The target is a DUF2185 domain-containing protein from Chitinophaga.

Target sequence: MNKKFKLSAKEIVDLIPPMGGALATDKITVDGMKIGYMYREKPINELDSGWRFFEGDEGQEYTNNTKNSGVYNVNTIANYDPTIIPYLLMPIGTKMERIPGTNRFKEVFD

Starting nanobody, numbered sequentially along the chain: QVQLQESGGGTVQPGGSLKLSCSAAPERTILIYYMGWFRQAPGQEREFVAGINLIRGSTYYADSVKGRFTISRDNAMNAVYLQMNSVKAEDTAVYYCAAEGVDLSGRTPESGEYWGQGTQVTVSS

Backbone model:
Amino acid sequence: MNKKFKLSAKEIVDLIPPMGGALATDKITVDGMKIGYMYREKPINELDSGWRFFEGDEGQEYTNNTKNSGVYNVNTIANYDPTIIPYLLMPIGTKMERIPGTNRFKEVFD
Amino acid sequence: QVQLQESGGGTVQPGGSLKLSCSAAPERTILIYYMGWFRQAPGQEREFVAGINLIRGSTYYADSVKGRFTISRDNAMNAVYLQMNSVKAEDTAVYYCAAEGVDLSGRTPESGEYWGQGTQVTVSS
Repeated sequence: MNKKFKLSAKEIVDLIPPMGGALATDKITVDGMKIGYMYREKPINELDSGWRFFEGDEGQEYTNNTKNSGVYNVNTIANYDPTIIPYLLMPIGTKMERIPGTNRFKEVFD
Repeated sequence: QVQLQESGGGTVQPGGSLKLSCSAAPERTILIYYMGWFRQAPGQEREFVAGINLIRGSTYYADSVKGRFTISRDNAMNAVYLQMNSVKAEDTAVYYCAAEGVDLSGRTPESGEYWGQGTQVTVSS
């Protein structure tokens, strides 16, 4: 079964240099909502950027269901929400929340 | 493209154990993020057995195998394993490794589905 993505392949342009794949929830790619929470963890291999992108209000049940997310080129996710671009080179271990009502993110700590 | 190679199939007595392995040899641009096992007995439809999300680590099992089978992974080896314990006659089938991946050289958001050739498991006394 195919998801109805908000952006087609024709609408995706190169915004960043190649940096691998990322996980994003359907809130972003299907529902078209802005990213509100993102973190970078240890990649599973050299093709994985380590980035994981969320709208921010996903519940644990939603995020535990693998059908509610997918894996994409980081450039694809940048096309969905270009406000993440300034942060993409931050190191593994970075966790960030959007400052509400802005295009900026603040780092959050455990 | 992705080549999946299963191993570990064979004959096992009821109540016994067997461990299946699947290794993935993906091409340079394909990120494999999900792997799992399906099985097909003669005259039956192919059915899901177990799966693991390689990014999240989440595991999934068909009800018929919960508590008896365990899926695990070794990301360094690009491999997944199916530990089959307390096997029953109804577990007799050809077991197929399956994988999902995304080709990072393209712009399409859709994943690809890849299959191994299968390995026979026979439960017999």

All structures and changes in binding described here are computed predictions, not laboratory measurements.

## Candidate 1

Swapping Leu31 to Ile in the binder's CDR1 leaves expected binding about level with the starting design, the first parent. Isoleucine keeps the contacts with target Leu47, Asp48 and Val71 but loses Ile44, apparently at little cost. Leu31 stays.

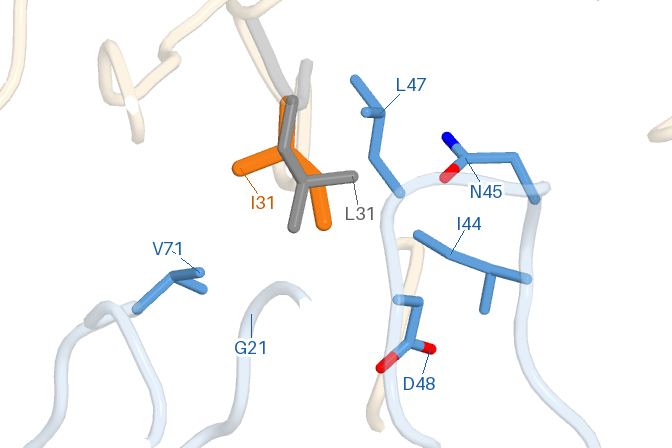
Leu31 to Ile near target Ile44, Leu47, Asp48 and Val71, with the old side chain gray, the new one orange and target residues blue. Each close-up shows one of several predicted models, with close polar atoms joined by dashes; the text goes by what most predictions agree on, which may be fewer bonds.

## Candidate 2

With Thr29 to Pro in CDR1, the nanobody is expected to be neither a stronger nor a weaker binder. Either residue only grazes target Leu47, and the swap is dropped.

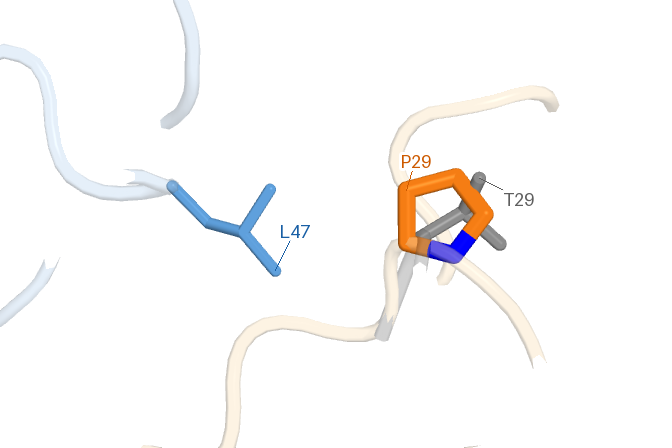
Thr29 to Pro beside target Leu47.

## Candidate 3

Arg28 to Lys, also in CDR1, makes little difference to predicted binding. Both positively charged side chains merely brush target Leu47. Binder Arg56 gains a hydrogen bond to the backbone of target Thr63, without evident benefit. The parent stands.

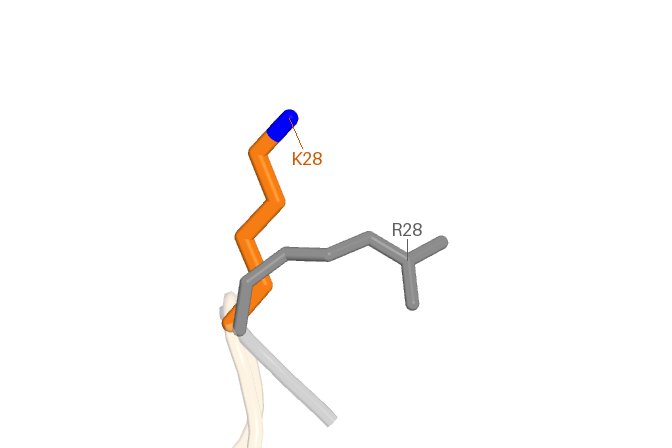
Arg28 to Lys, with no target residue close enough to draw.

## Candidate 4

This candidate combines Ile30 to Thr in CDR1, Ile55 to Arg in CDR2 and Leu104 to Tyr in CDR3. It is expected to be a much weaker binder and is discarded.

In the parent, Ile30 hardly reaches target Leu47, whereas Ile55 lies against target Ile44, Arg52 and Val71, and Leu104 against target Gly20, Gly21, Leu47 and Asn73. The candidate cannot be placed reliably on the target. Arginine may repel target Arg52, or tyrosine may be too bulky, but no swap can be blamed individually.

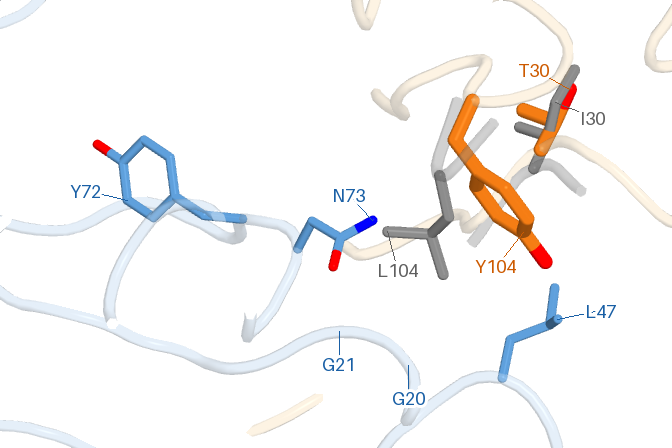
Leu104 to Tyr and Ile30 to Thr, laid onto the parent's pose near target Gly20, Gly21, Leu47, Tyr72 and Asn73.

## Candidate 5

A binder of similar strength is expected from Tyr60 to Asn in CDR2. The ring rests on target Thr66, while the shorter asparagine finds no lasting contact, suggesting that this packing is dispensable. Tyr60 is retained.

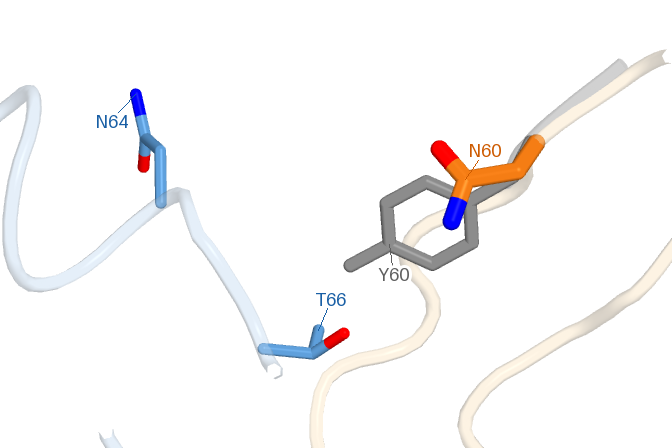
Tyr60 to Asn near target Asn64 and Thr66.

## Candidate 6

Leu104 to His, made alone in CDR3, is expected to give a far weaker binder. Leucine sits against target Gly20, Gly21 and Leu47, with its backbone hydrogen-bonded to target Asn73. With histidine, no dependable binding arrangement emerges, perhaps because a polar ring fits this site poorly. The swap is rejected.

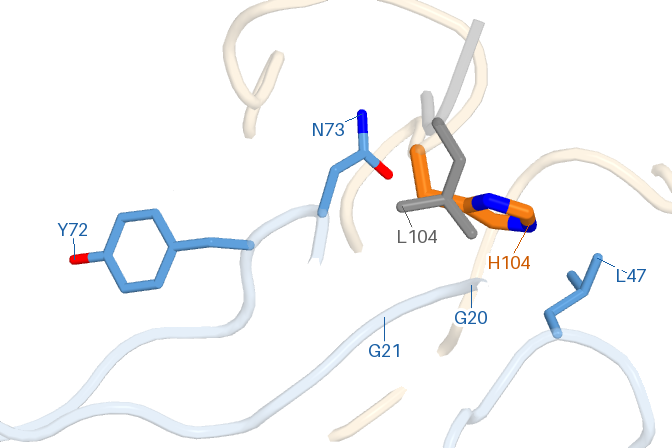
Leu104 to His among target Gly20, Gly21, Leu47, Tyr72 and Asn73.

## Candidate 7

After Arg107 to Pro in CDR3, the nanobody is expected to be a stronger binder. Arginine forms a salt bridge with target Asp14, touches target Ile12 and hydrogen-bonds to its backbone. Proline gives up those polar links, nestles against target Ala9 and Ile12, and makes a backbone hydrogen bond to target Thr76.

Nonpolar packing and a stiffer loop may outweigh the losses, which include binder Ile55 leaving target Val71 and binder Leu104 leaving target Leu47. This candidate becomes the parent.

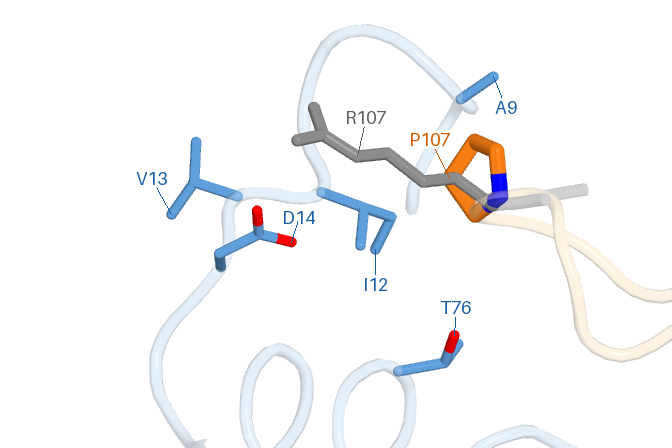
Arg107 to Pro near target Ala9, Ile12, Asp14 and Thr76.

## Candidate 8

Leu104 to Ile leaves predicted binding essentially unchanged. Isoleucine trades target Gly21 for Leu47, keeping the Gly20 contact and its backbone bond to Asn73. The site seems to accept another aliphatic residue of equal size, but the parent keeps leucine.

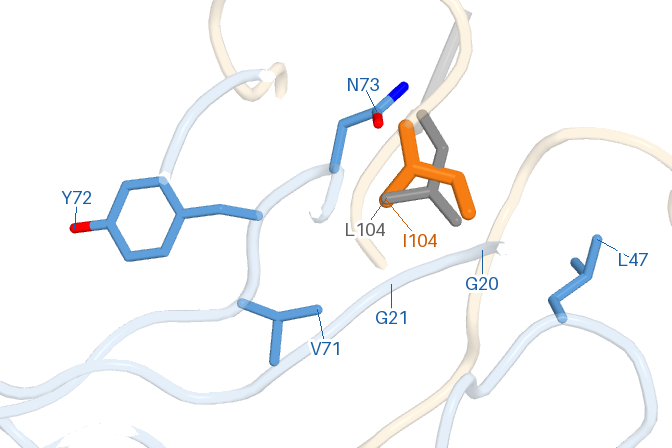
Leu104 to Ile beside target Gly20, Gly21, Leu47 and Asn73.

## Candidate 9

Swapping Leu31 to Phe is expected to yield a stronger binder. In this parent, leucine reaches only target Leu47 and Asp48. Phenylalanine also covers Gly21, Ile44 and Val71, so its broad ring probably fills this largely nonpolar patch better.

Elsewhere, binder Asn53 and Tyr60 gain hydrogen bonds to target Thr66, and binder Leu104 shifts from target Gly20 and Gly21 to Tyr72. Phe31 joins Pro107 in the new parent.

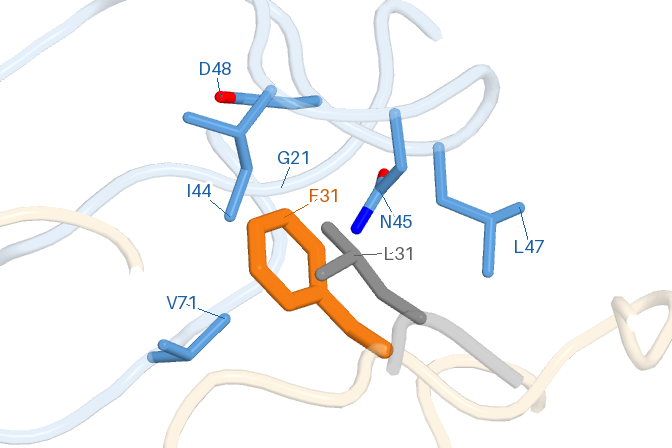
Leu31 to Phe among target Gly21, Ile44, Leu47, Asp48 and Val71.

## Candidate 10

Glu27 to Val and Phe31 to Tyr in CDR1 accompany Pro109 to Arg in CDR3. A weaker binder is expected, and none is kept.

Position 27 remains peripheral. Tyr31 preserves the ring's contacts and adds a hydrogen bond to target Asp48. Arg109 keeps target Tyr72 and bonds to the backbone of target Val71, but loses proline's contact with target Phe5 and brings positive charge near target Lys3. That may be the cost, although binder Ile55 also loses target Ile44 and the swaps are not tested separately.

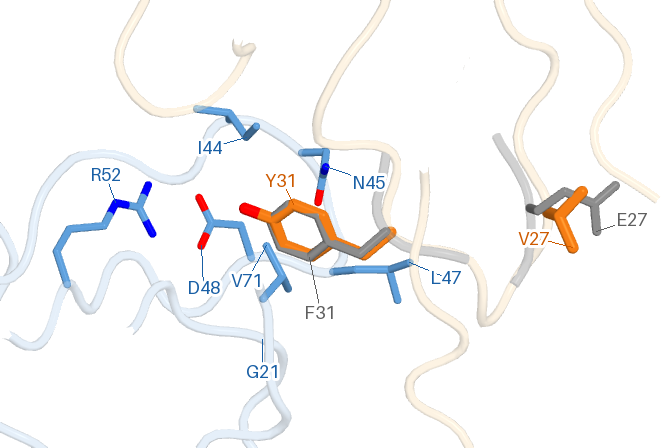
Phe31 to Tyr and Glu27 to Val, with target Ile44, Leu47, Asp48 and Val71.

## Candidate 11

Together, Ile30 to Ser in CDR1, Leu54 to Val in CDR2 and Gly106 to Asp in CDR3 are expected to make a much weaker binder. Position 30 still skims target Leu47, and Val54 meets target Ile44 more fully than leucine does. However, Asp106 lacks glycine's backbone hydrogen bond to target Asn73, and binder Asn53 and Tyr60 lose their bonds to target Thr66. The loop may need glycine's conformational freedom, though that swap is not isolated. The parent stays.

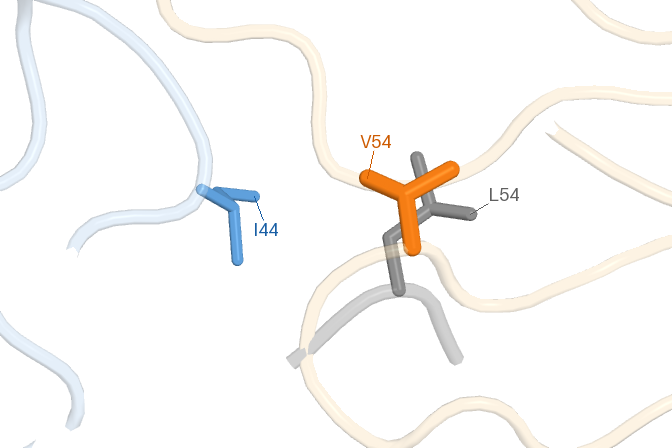
Leu54 to Val beside target Ile44.

## Candidate 12

With Leu104 to Ser, a far weaker binder is expected. The parent's leucine lies against target Tyr72 and Asn73, whereas the candidate has no reliably modelled position. Small, polar serine probably cannot replace that packing, and leucine remains.

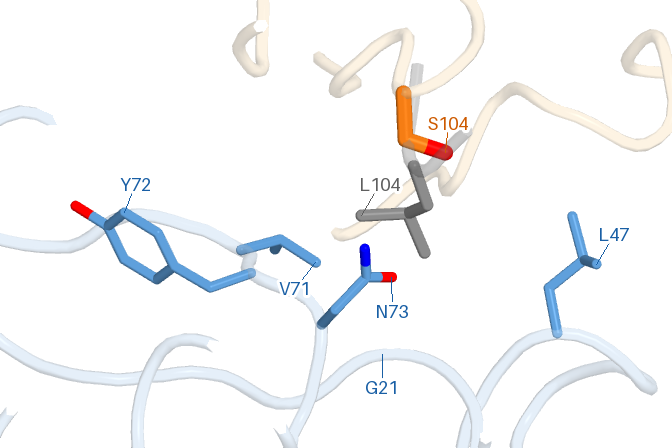
Leu104 to Ser near target Val71, Tyr72 and Asn73.

## Candidate 13

Tyr33 to Glu in CDR1 is expected to bind about as well as the parent. Both residues touch target Val71, so the ring appears optional. Binder Arg56 moves from target Leu23 toward Thr63, Thr66 and Ser69, perhaps offsetting contacts lost by binder Asn53 and Ile55. The swap is not adopted.

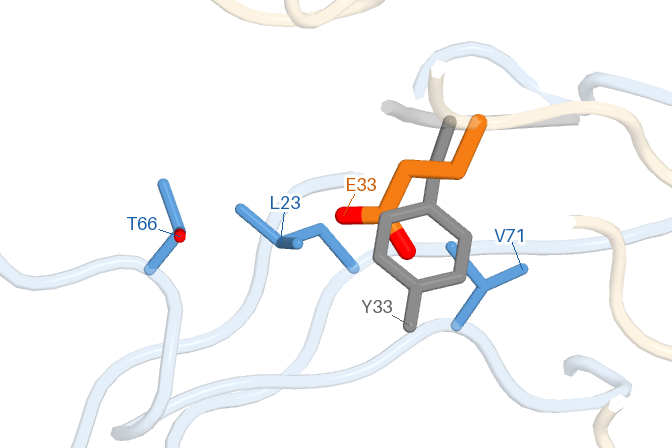
Tyr33 to Glu with target Leu23, Thr66 and Val71.

## Candidate 14

Phe31 to Ser comes with Gly106 to Asn and Ser111 to Val in CDR3. The result is expected to be a much weaker binder and is set aside.

Ser31 hydrogen-bonds to target Asn45 but keeps only Leu47 from the patch the ring covers. Asn106 loses the backbone bond to target Asn73, while Val111 scarcely reaches target Met1. The hydrogen bonds to target Thr66 also disappear. Losing the ring and losing the glycine are both plausible causes.

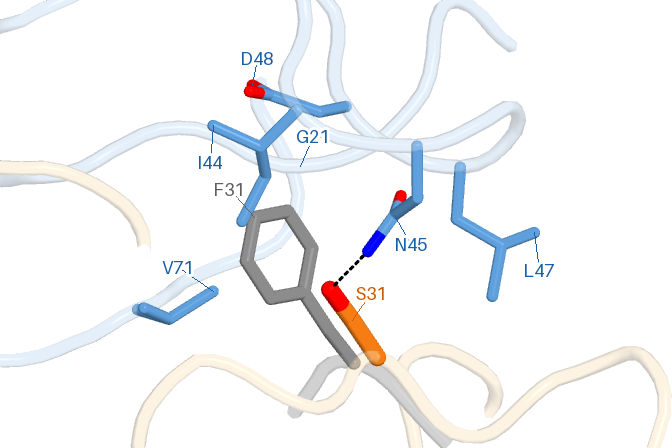
Phe31 to Ser among target Ile44, Asn45, Leu47 and Val71.

## Candidate 15

On its own, Ile55 to Gln in CDR2 is expected to produce a far weaker binder. Glutamine still meets target Ile44 and Arg52 and adds a hydrogen bond to Glu41, but loses Leu23. Binder Asn53, Arg56 and Tyr60 lose contacts too. The new polar bond seems a poor substitute for hydrophobic packing that steadies the loop, and Ile55 stays.

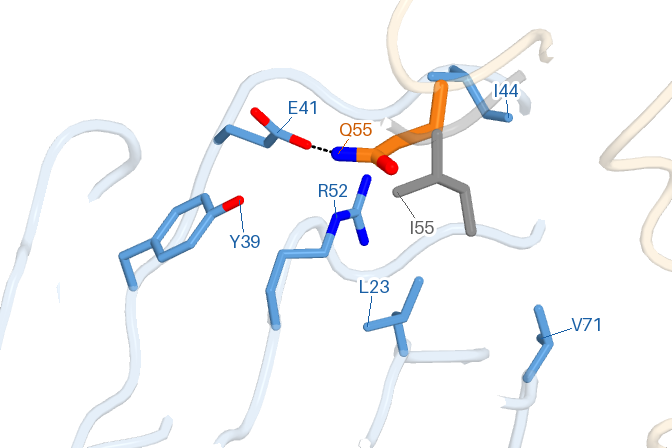
Ile55 to Gln near target Leu23, Glu41, Ile44 and Arg52.

## Candidate 16

Combining Arg28 to Lys and Tyr34 to Val in CDR1 with Arg56 to Ile in CDR2 is expected to give a stronger binder. Positions 28 and 34 remain at the margins, by target Leu47 and Thr66 respectively. Ile56 sheds arginine's hydrogen bonds to target Tyr39 and Thr63 but stays against Leu23, while binder Ser58 now touches target Asn64 and hydrogen-bonds to its backbone.

Isoleucine may suit nonpolar Leu23 better, and Lys28 alone is neutral in an earlier parent, but the credit cannot be assigned to one swap. All three are carried forward.

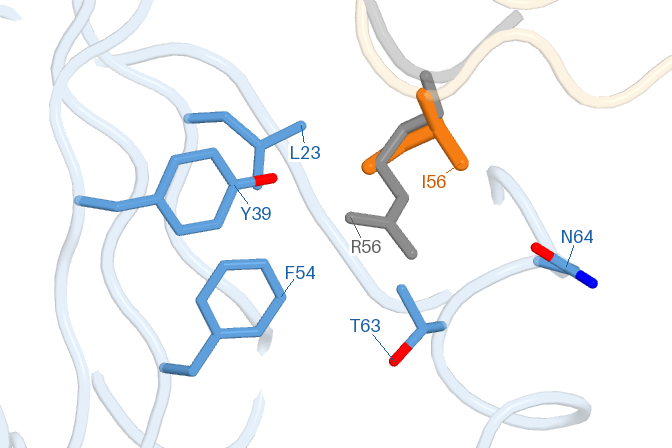
Arg56 to Ile near target Leu23, Tyr39, Thr63 and Asn64.

## The resulting design

Candidate 16 is the best overall and is expected to be a much stronger binder than the starting nanobody. It carries Lys28, Phe31, Val34, Ile56 and Pro107, and its interface is predicted with confidence.

Final sequence: QVQLQESGGGTVQPGGSLKLSCSAAPEKTIFIYVMGWFRQAPGQEREFVAGINLIIGSTYYADSVKGRFTISRDNAMNAVYLQMNSVKAEDTAVYYCAAEGVDLSGPTPESGEYWGQGTQVTVSS

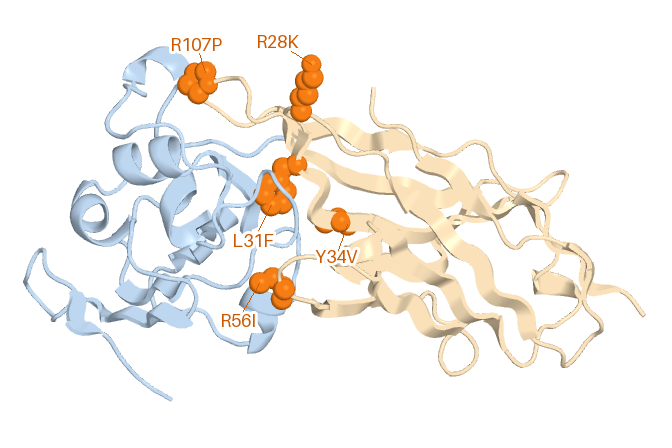
The final complex, with the target pale blue, the binder pale orange and side chains that differ from the start as orange spheres.

The predictions favor nonpolar anchors in all three binder loops. Phe31 spreads an aromatic ring over target Ile44, Leu47 and Val71, while Ile55 and Ile56 meet target Leu23. In CDR3, they favor leucine or isoleucine at 104 and probably glycine at 106, both bonding through their backbones to target Asn73. Pro107 suits target Ala9 and Ile12, and Pro109 seems worth keeping against target Phe5 and Tyr72.

Binder positions 28, 29, 33 and 60 tolerate the swaps tried. The predictions disfavor glutamine at 55 and histidine or serine at 104. Less certainly, because the evidence comes from combined swaps, they also disfavor serine at 31, arginine at 55 or 109, tyrosine at 104 and replacing Gly106.